Reading the interface of a minibinder for a DUF2750 protein

The starting design is a largely helical minibinder of 94 residues, modelled with its second helix lying against a bacterial DUF2750 domain-containing protein.

Target sequence: MGQSSAQYHQFFIEIKKSEKIWTLRDEGGFPSPISVSGNRVMPFWSSKRRVQSIIKNVNTYSLFKSYEISYQDFIDRWLPGLKNDHFLVGINWTGSKVTGYDLEPEEVLKHLNNLIF

Starting design: SFKAFLKDPKARKMAYIRMIVLLRRERRRVKGEKAELTEEEQVEELKKMSLEELQEEARKVKEELREEVGNEELFERIVDENSPENFKFKPEWQ

This is the structural model for those sequences.
């Protein structure tokens, strides 16, 4: 099991418990890079520390600031909007090369609905 | 409101501003030159420019960096890493 797999599983656990999600933004909005598959991907992190580590360690993200989203807004506004616009959701991307899993918004919802607390 | 899409003119401006600042950082590292302004101050200066002016500034900075780096593969890597349109992803996709 790789480090990305552990960060992936922790995303779902942590956001259900904290009811908070983080992404990046600047005055122009939220970064949504193109994946190698050609899809736009908007990255999200399950803790402020994770996103701050990306800002600190990855040049292309160093001029963004963390942006907190409530769990309710994530479910009710962000995931539906991303689905409608055909974006993927980047899950707890980590490391200097910003690696991690990208999911369809529907897959994110399915994982959250199936998690037992 | 949700505003993270490519079509937003403000988002495009900020992407170019970011690219310019990061490429200037690389130029300073390569040439050992000083910066008169902090990167935050540079961002504020660049915000006063139009998208077209920012695109031209980005082109100028890229060409200067190309000449200073001298290695085409390294230059292309630096530019790609800082491109407003091409964010980096997992290395296994290379």
């Amino acid at each position: 099991m790789g480090q990305s797999s552990a960060q992936y599983h922790q995303f779902f656990i942590e956001i259900k418990k904290s009811e908070k999600i983080w992404t990046l933004r600047d005055e122009g909005g939220f970064p949504s890079p193109i994946s190698v598959s050609g899809n736009r991907v908007m990255p999200f992190w399950s803790s402020k520390r994770r996103v701050q580590s990306i800002i600190k360690n990855v040049n292309t993200y160093s001029l963004f600031k963390s942006y907190e989203i409530s769990y309710q807004d994530f479910i009710d506004r962000w995931l539906p909007g991303l689905k409608n616009d055909h974006f993927l959701v980047g899950i707890n991307w980590t490391g200097s090369k910003v690696t991690g899993y990208d999911l369809e918004p529907e897959e994110v919802l399915k994982h959250l609905n199936n998690l037992i607390f | 409101s949700f505003k993270a899409f490519l079509k937003d003119p403000k988002a495009r401006k900020m992407a170019y501003i970011r690219m310019i600042v990061l490429l200037r950082r690389e130029r300073r590292r390569v040439k050992g030159e000083k910066a008169e302004l902090t990167e935050e101050e540079q961002v504020e200066e660049l915000k006063k420019m139009s998208l077209e002016e920012l695109q031209e500034e980005a082109r100028k900075v890229k060409e200067e960096l190309r000449e200073e780096v001298g290695n085409e593969e390294l230059f292309e890597r630096i530019v790609d890493e800082n491109s407003p349109e091409n964010f980096k992803f997992k290395p296994e996709w290379q």

Along helix 2, binder K10, A11 and M14 meet the target's D26 to G28 stretch, while R18, V21 and L22 gather around target L63, and binder R25 hydrogen-bonds to target N59. In helix 1, binder F2 rests on target M42, W78 and L82. Binder K47 pairs with target E27, and the binder's strand places F87 and F89 against target P33.

Every structure and outcome here is computed, and none comes from a binding measurement. Each variant is built on and compared with the template, meaning the best design so far.

1. What does L22F do in the binder's helix 2? Result: predicted affinity falls. L22 lies against target L63, whereas the phenylalanine variant cannot be placed reliably on the target. A rigid aromatic ring may fit this spot less well than leucine.

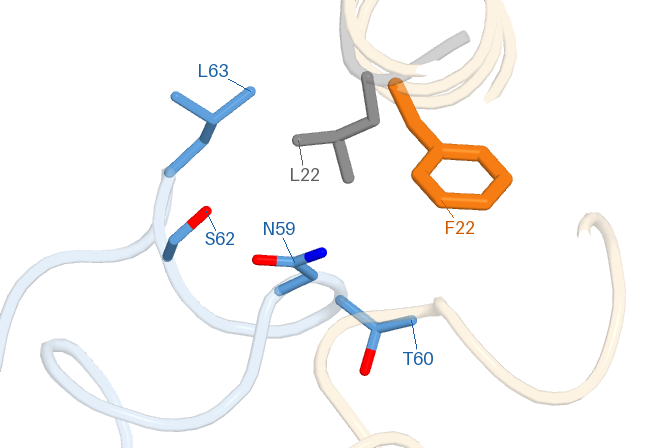
L22F, with the variant laid onto the template's pose, shows the old side chain in gray, the new one in orange and target N59, T60, S62 and L63 in blue. Throughout, dashed lines are the polar contacts of just the one model drawn; the text follows the consensus of the predictions, so the two can differ.

2. How does L22P fare at the same position? Result: predicted affinity is far lower. Again no dependable binding arrangement emerges. Proline lacks the backbone NH that a helix uses for hydrogen bonding, so it probably distorts helix 2 as well as giving up leucine's fit against target L63.

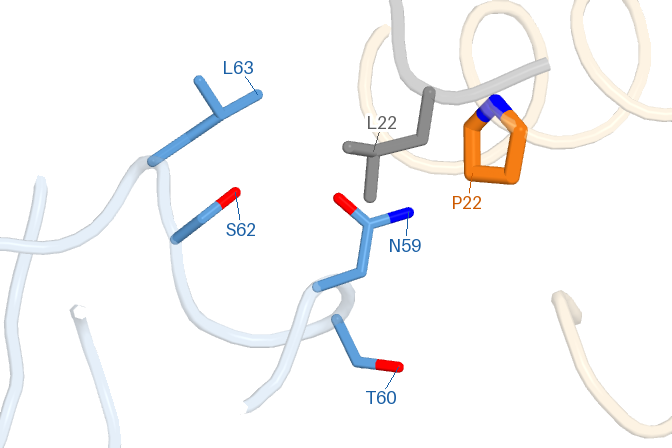
L22P is shown with target N59, T60, S62 and L63.

3. What follows from P91E, in the loop after the binder's strand? Result: the ranking is about the same, and the starting design remains the template. Neither residue keeps a steady hold on the target. Binder F87 gains packing against target T60 and F64, without an evident benefit.

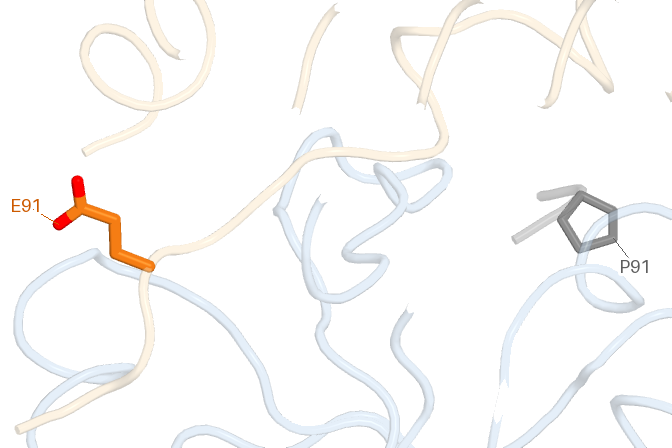
P91E is shown with the old binder laid onto the new pose and no target residue near enough to draw.

4. What does K88V do in the binder's strand? Result: predicted affinity rises, and this variant becomes the template. K88 has no lasting target contact, but valine settles against target G28 and G29. Glycines leave their backbone accessible, and valine's branched side chain favors strand geometry, so both close packing and a steadier strand may contribute.

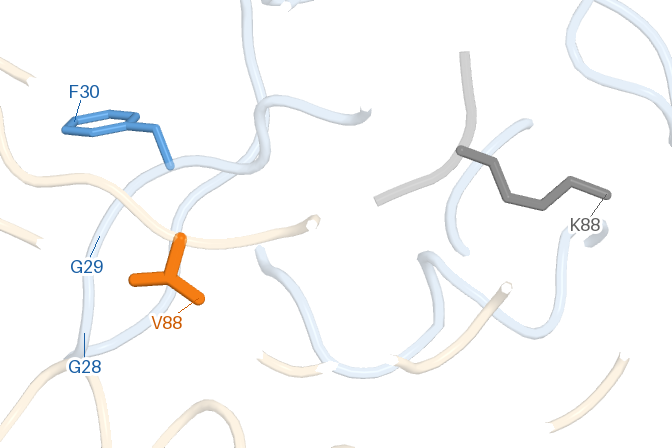
K88V appears beside target G28, G29 and F30, with the old binder laid onto the new pose.

5. How does the binder's helix 3 respond to K47M? Result: the mutation is computed to be unfavorable. Lysine forms a salt bridge with target E27, which methionine only grazes. The two side chains have similar reach, which points to the positive charge as the useful feature.

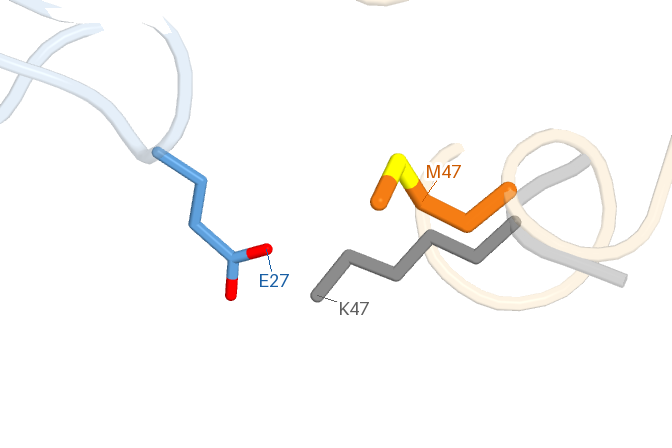
K47M is shown with target E27.

6. What happens with Q94M at the binder's C-terminus? Result: predicted affinity is essentially unchanged, so Q94 stays. Glutamine rests on target F30, and methionine reaches both F30 and W78. Binder F2 and K3 gain contacts with target W78 and D85 respectively, while binder W93 leaves target G81. These shifts may offset one another.

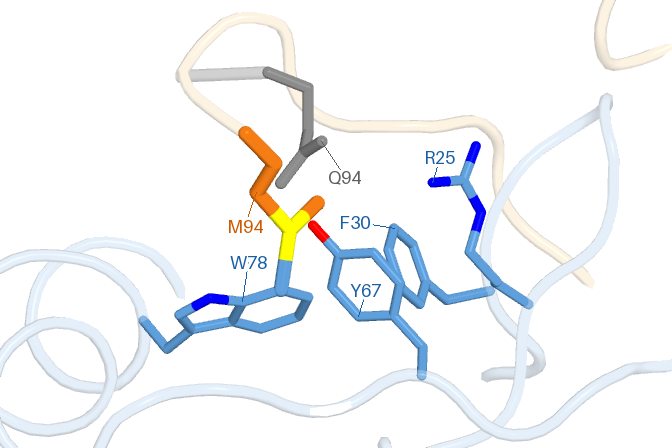
Q94M appears among target R25, F30, Y67 and W78.

7. What is the effect of R18L in the binder's helix 2? Result: the variant ranks far lower. In the template, R18 forms a salt bridge with target D26 and lies against L63 and F64. The leucine variant has no trustworthy pose. Arginine seems suited to this mixed patch because it offers both a charged tip and a long hydrocarbon stem.

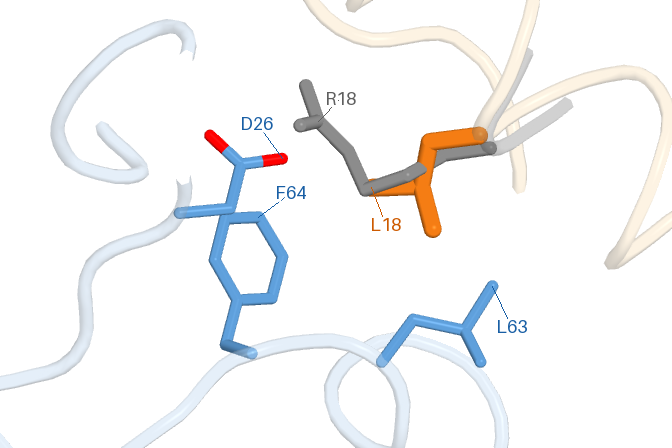
R18L is shown with target D26, L63 and F64, the variant laid onto the template's pose.

8. What do R18I in helix 2, N86Q in the loop before the strand and F89W in the strand do together? Result: predicted affinity falls sharply. The template's R18 pairs with target D26, its N86 brushes the loop around target P33, and its F89 bonds to the backbone of target F30 while touching target F30 to S32 and F87. The variant cannot be positioned with confidence. Variant 7 makes the loss of arginine a plausible cause, but the three effects cannot be separated.

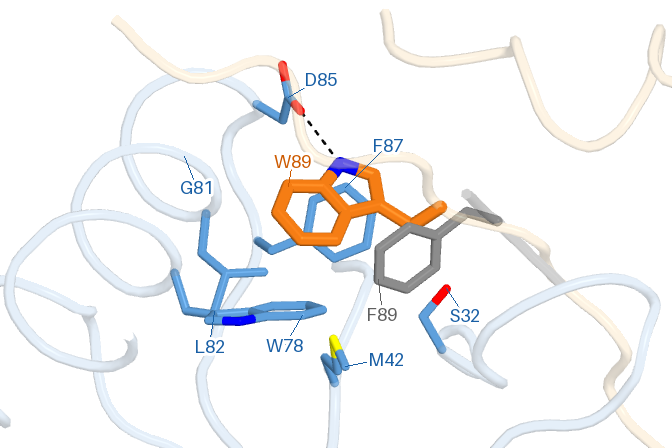
F89W is shown with target S32, M42, W78, G81, L82, D85 and F87.

9. How does F87Y fare in the binder's strand? Result: it ranks about level with the template and is not kept. Phenylalanine leans on target T60 and Y61, whereas tyrosine only skims target I34. The contacts do not explain why giving up that packing costs so little.

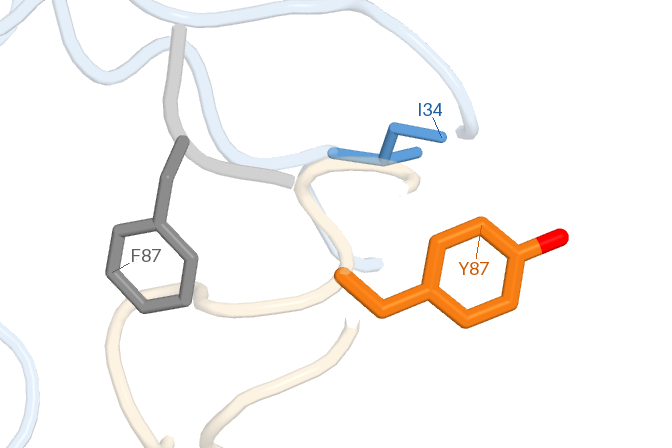
F87Y appears near target I34, with the old binder laid onto the new pose.

10. What does the binder's loop mutation N86Q do alone? Result: predicted affinity holds about steady, and N86 stays. Faint contacts with target S32, P33, I34 and R40 give way to faint ones with P31, P33, T60 and Y61. Target R40 gains packing from binder F87 but loses its bond to the backbone of binder E85, and binder L22 leaves target T60. The longer amide alone is unlikely to account for variant 8.

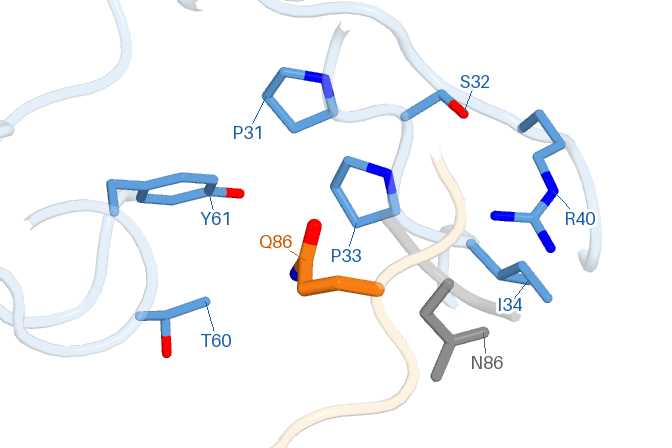
N86Q is shown with target P31, S32, P33, I34, R40, T60 and Y61.

11. What comes of F89A in the binder's strand? Result: the mutation is computed to be favorable and joins the template. Alanine only brushes target G28 to F30, giving up phenylalanine's packing and the backbone hydrogen bond to F30. Binder W93 also loses contacts with target R77 and G81. However, binder F2 gains packing on target W78, and binder K3 engages target D85. Removing the ring may let helix 1 seat better, so a mutation's effect need not be local.

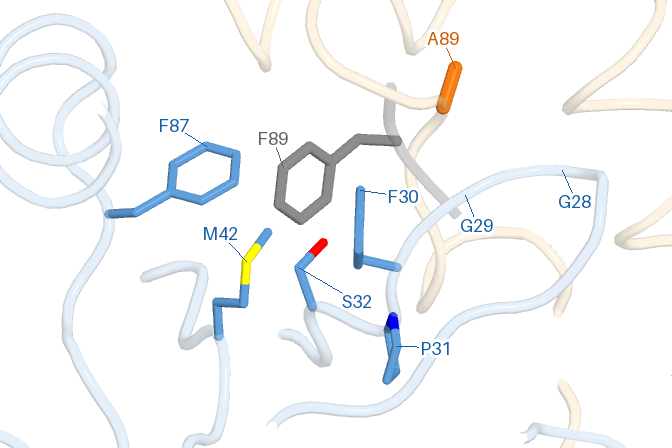
F89A appears with target G28 to S32, M42 and F87.

12. How does the binder's loop respond to N86Y? Result: the ranking hardly moves, and the template stands. N86 now shares a backbone hydrogen bond with target S32 and rests on P33, while tyrosine finds no consistent partner. Binder K10, M14 and N82 gain contacts with target E27, D26 and N59 respectively, as binder K3 and L6 lose theirs with target D85 and R40. The interface appears to rearrange at little net cost.

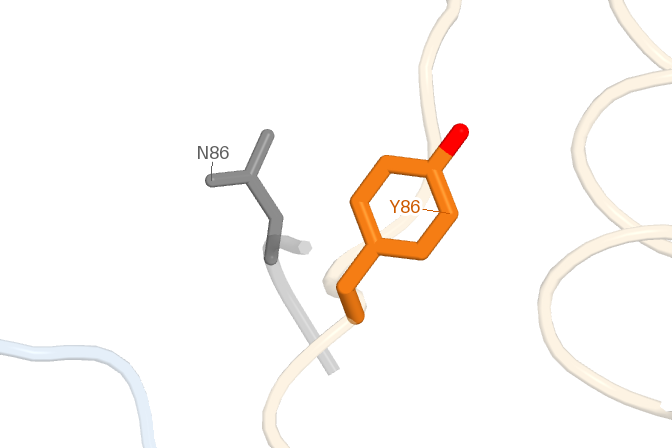
N86Y is shown with the old binder laid onto the new pose and no target residue within drawing range.

13. What does W93M do in the binder's tail? Result: predicted affinity is lower. Tryptophan lies against target R77 and W78, but methionine makes no stable contact. Binder Q94 also parts from target Y67, and binder V88 from target S32. The broad indole ring, a good match for arginine and aromatic surfaces, probably helps anchor the tail.

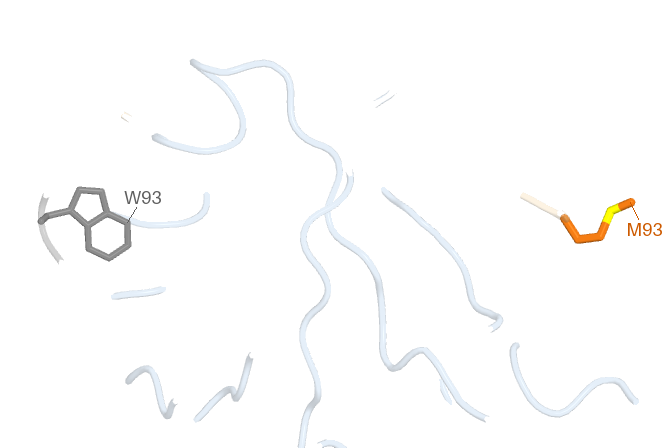
W93M is shown with the old binder laid onto the new pose and no target residue close enough to include.

14. What is the effect of N86D in the binder's loop? Result: predicted affinity is much the same, so N86 is retained. Aspartate trades the contacts with target S32 and P33 for a salt bridge and a backbone hydrogen bond to target R40. Among other shifts, binder F87 gains backbone pairing with target S32, while binder V88 loses its pairing with target F30. Such losses may cancel the value of the new salt bridge.

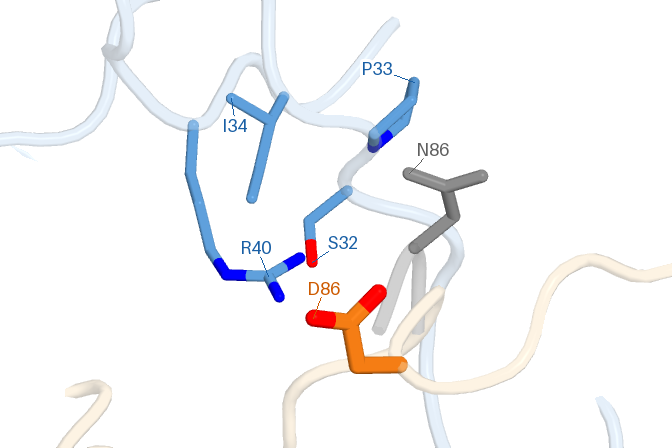
N86D appears beside target S32, P33, I34 and R40.

15. How does F87Y fare in the strand of the present template? Result: the variant ranks higher and becomes the template. Here phenylalanine touches target P31 and F64. Tyrosine keeps F64, nestles against target D26, G28 and G29, and hydrogen-bonds to D26 and both glycine backbones, suitable partners for its hydroxyl. Binder E81 and N82 gain bonds to target T60, though binder L6, A11 and P91 lose some packing. Only F89A distinguishes this sequence from variant 9, so the smaller neighbor probably lets tyrosine reach this polar site.

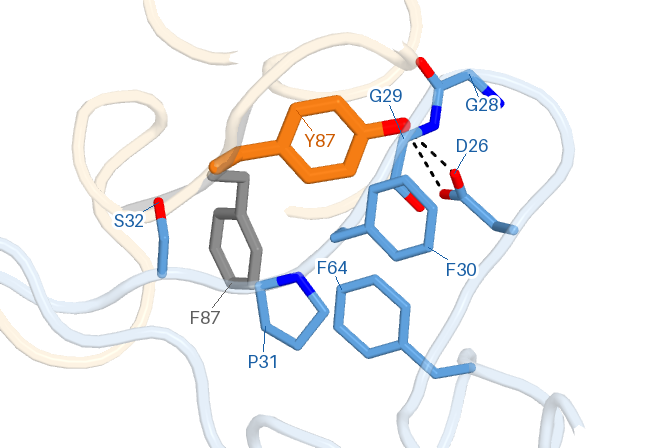
F87Y is shown with target D26, G28 to S32 and F64.

16. What do A4N in helix 1, V43I in helix 3 and K90I just past the strand do together? Result: predicted affinity is higher, and all three enter the template. Binder positions 4 and 43 make no sustained target contact before or after. K90 sits close to the like-charged target R25. Isoleucine keeps the packing on target R25 and F30 and the backbone bond to G28, and adds packing on G28, although binder Y87 loses its bond to that glycine. Relief of charge repulsion is a reasonable explanation, but no variant isolates K90I.

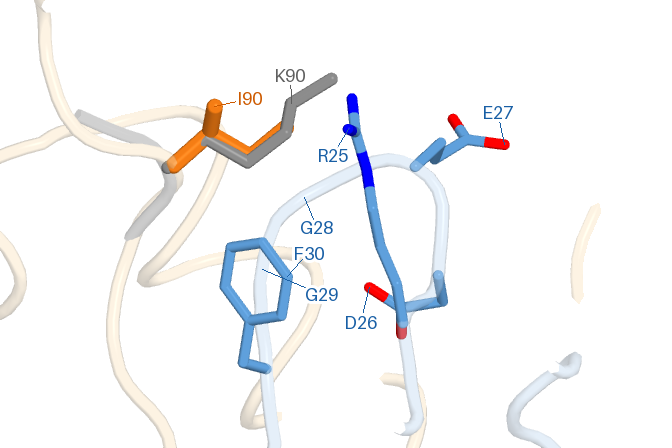
K90I appears with target R25 to F30.

Variant 16 is the best design overall, carrying A4N, V43I, F87Y, K88V, F89A and K90I. It ranks far higher than the starting design, and its interface is predicted with confidence.

Final design: SFKNFLKDPKARKMAYIRMIVLLRRERRRVKGEKAELTEEEQIEELKKMSLEELQEEARKVKEELREEVGNEELFERIVDENSPENYVAIPEWQ

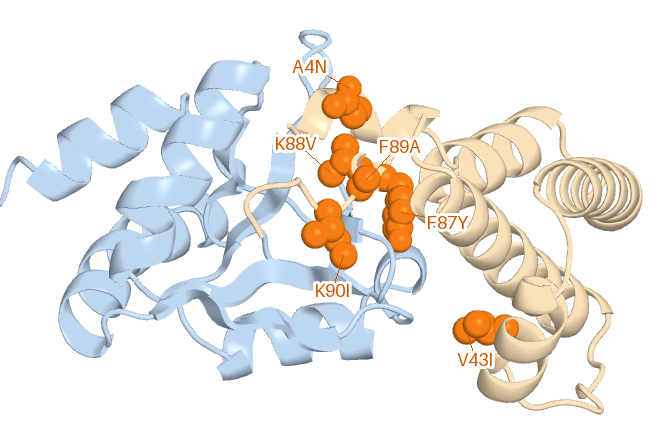
The whole final complex shows the target in pale blue and the binder in pale orange, with side chains that differ from the start as orange spheres.

The predictions favor a binder whose helices match both the charged and the nonpolar parts of this target: arginine at 18 for target D26, L63 and F64, leucine at 22 for target L63, and lysine at 47 for target E27. Binder F2 occupies the hydrophobic patch around target M42, W78 and L82, though no variant tests it.

They also favor a strand and flanking loops that pair with the target backbone at G28, F30 and S32. The preferred binder residues are valine at 88, a small alanine at 89 and, with that alanine present, tyrosine at 87. Isoleucine at 90 suits the neighborhood of target R25, with support only from a combined variant, and tryptophan at 93 holds the tail against target R77 and W78.

Binder positions 86, 91 and 94 tolerate the single mutations tried, without predicted gain. The changes to avoid, by these predictions, are phenylalanine or proline at 22, a nonpolar replacement for the charge at 18 or 47, and loss of the aromatic ring at 93.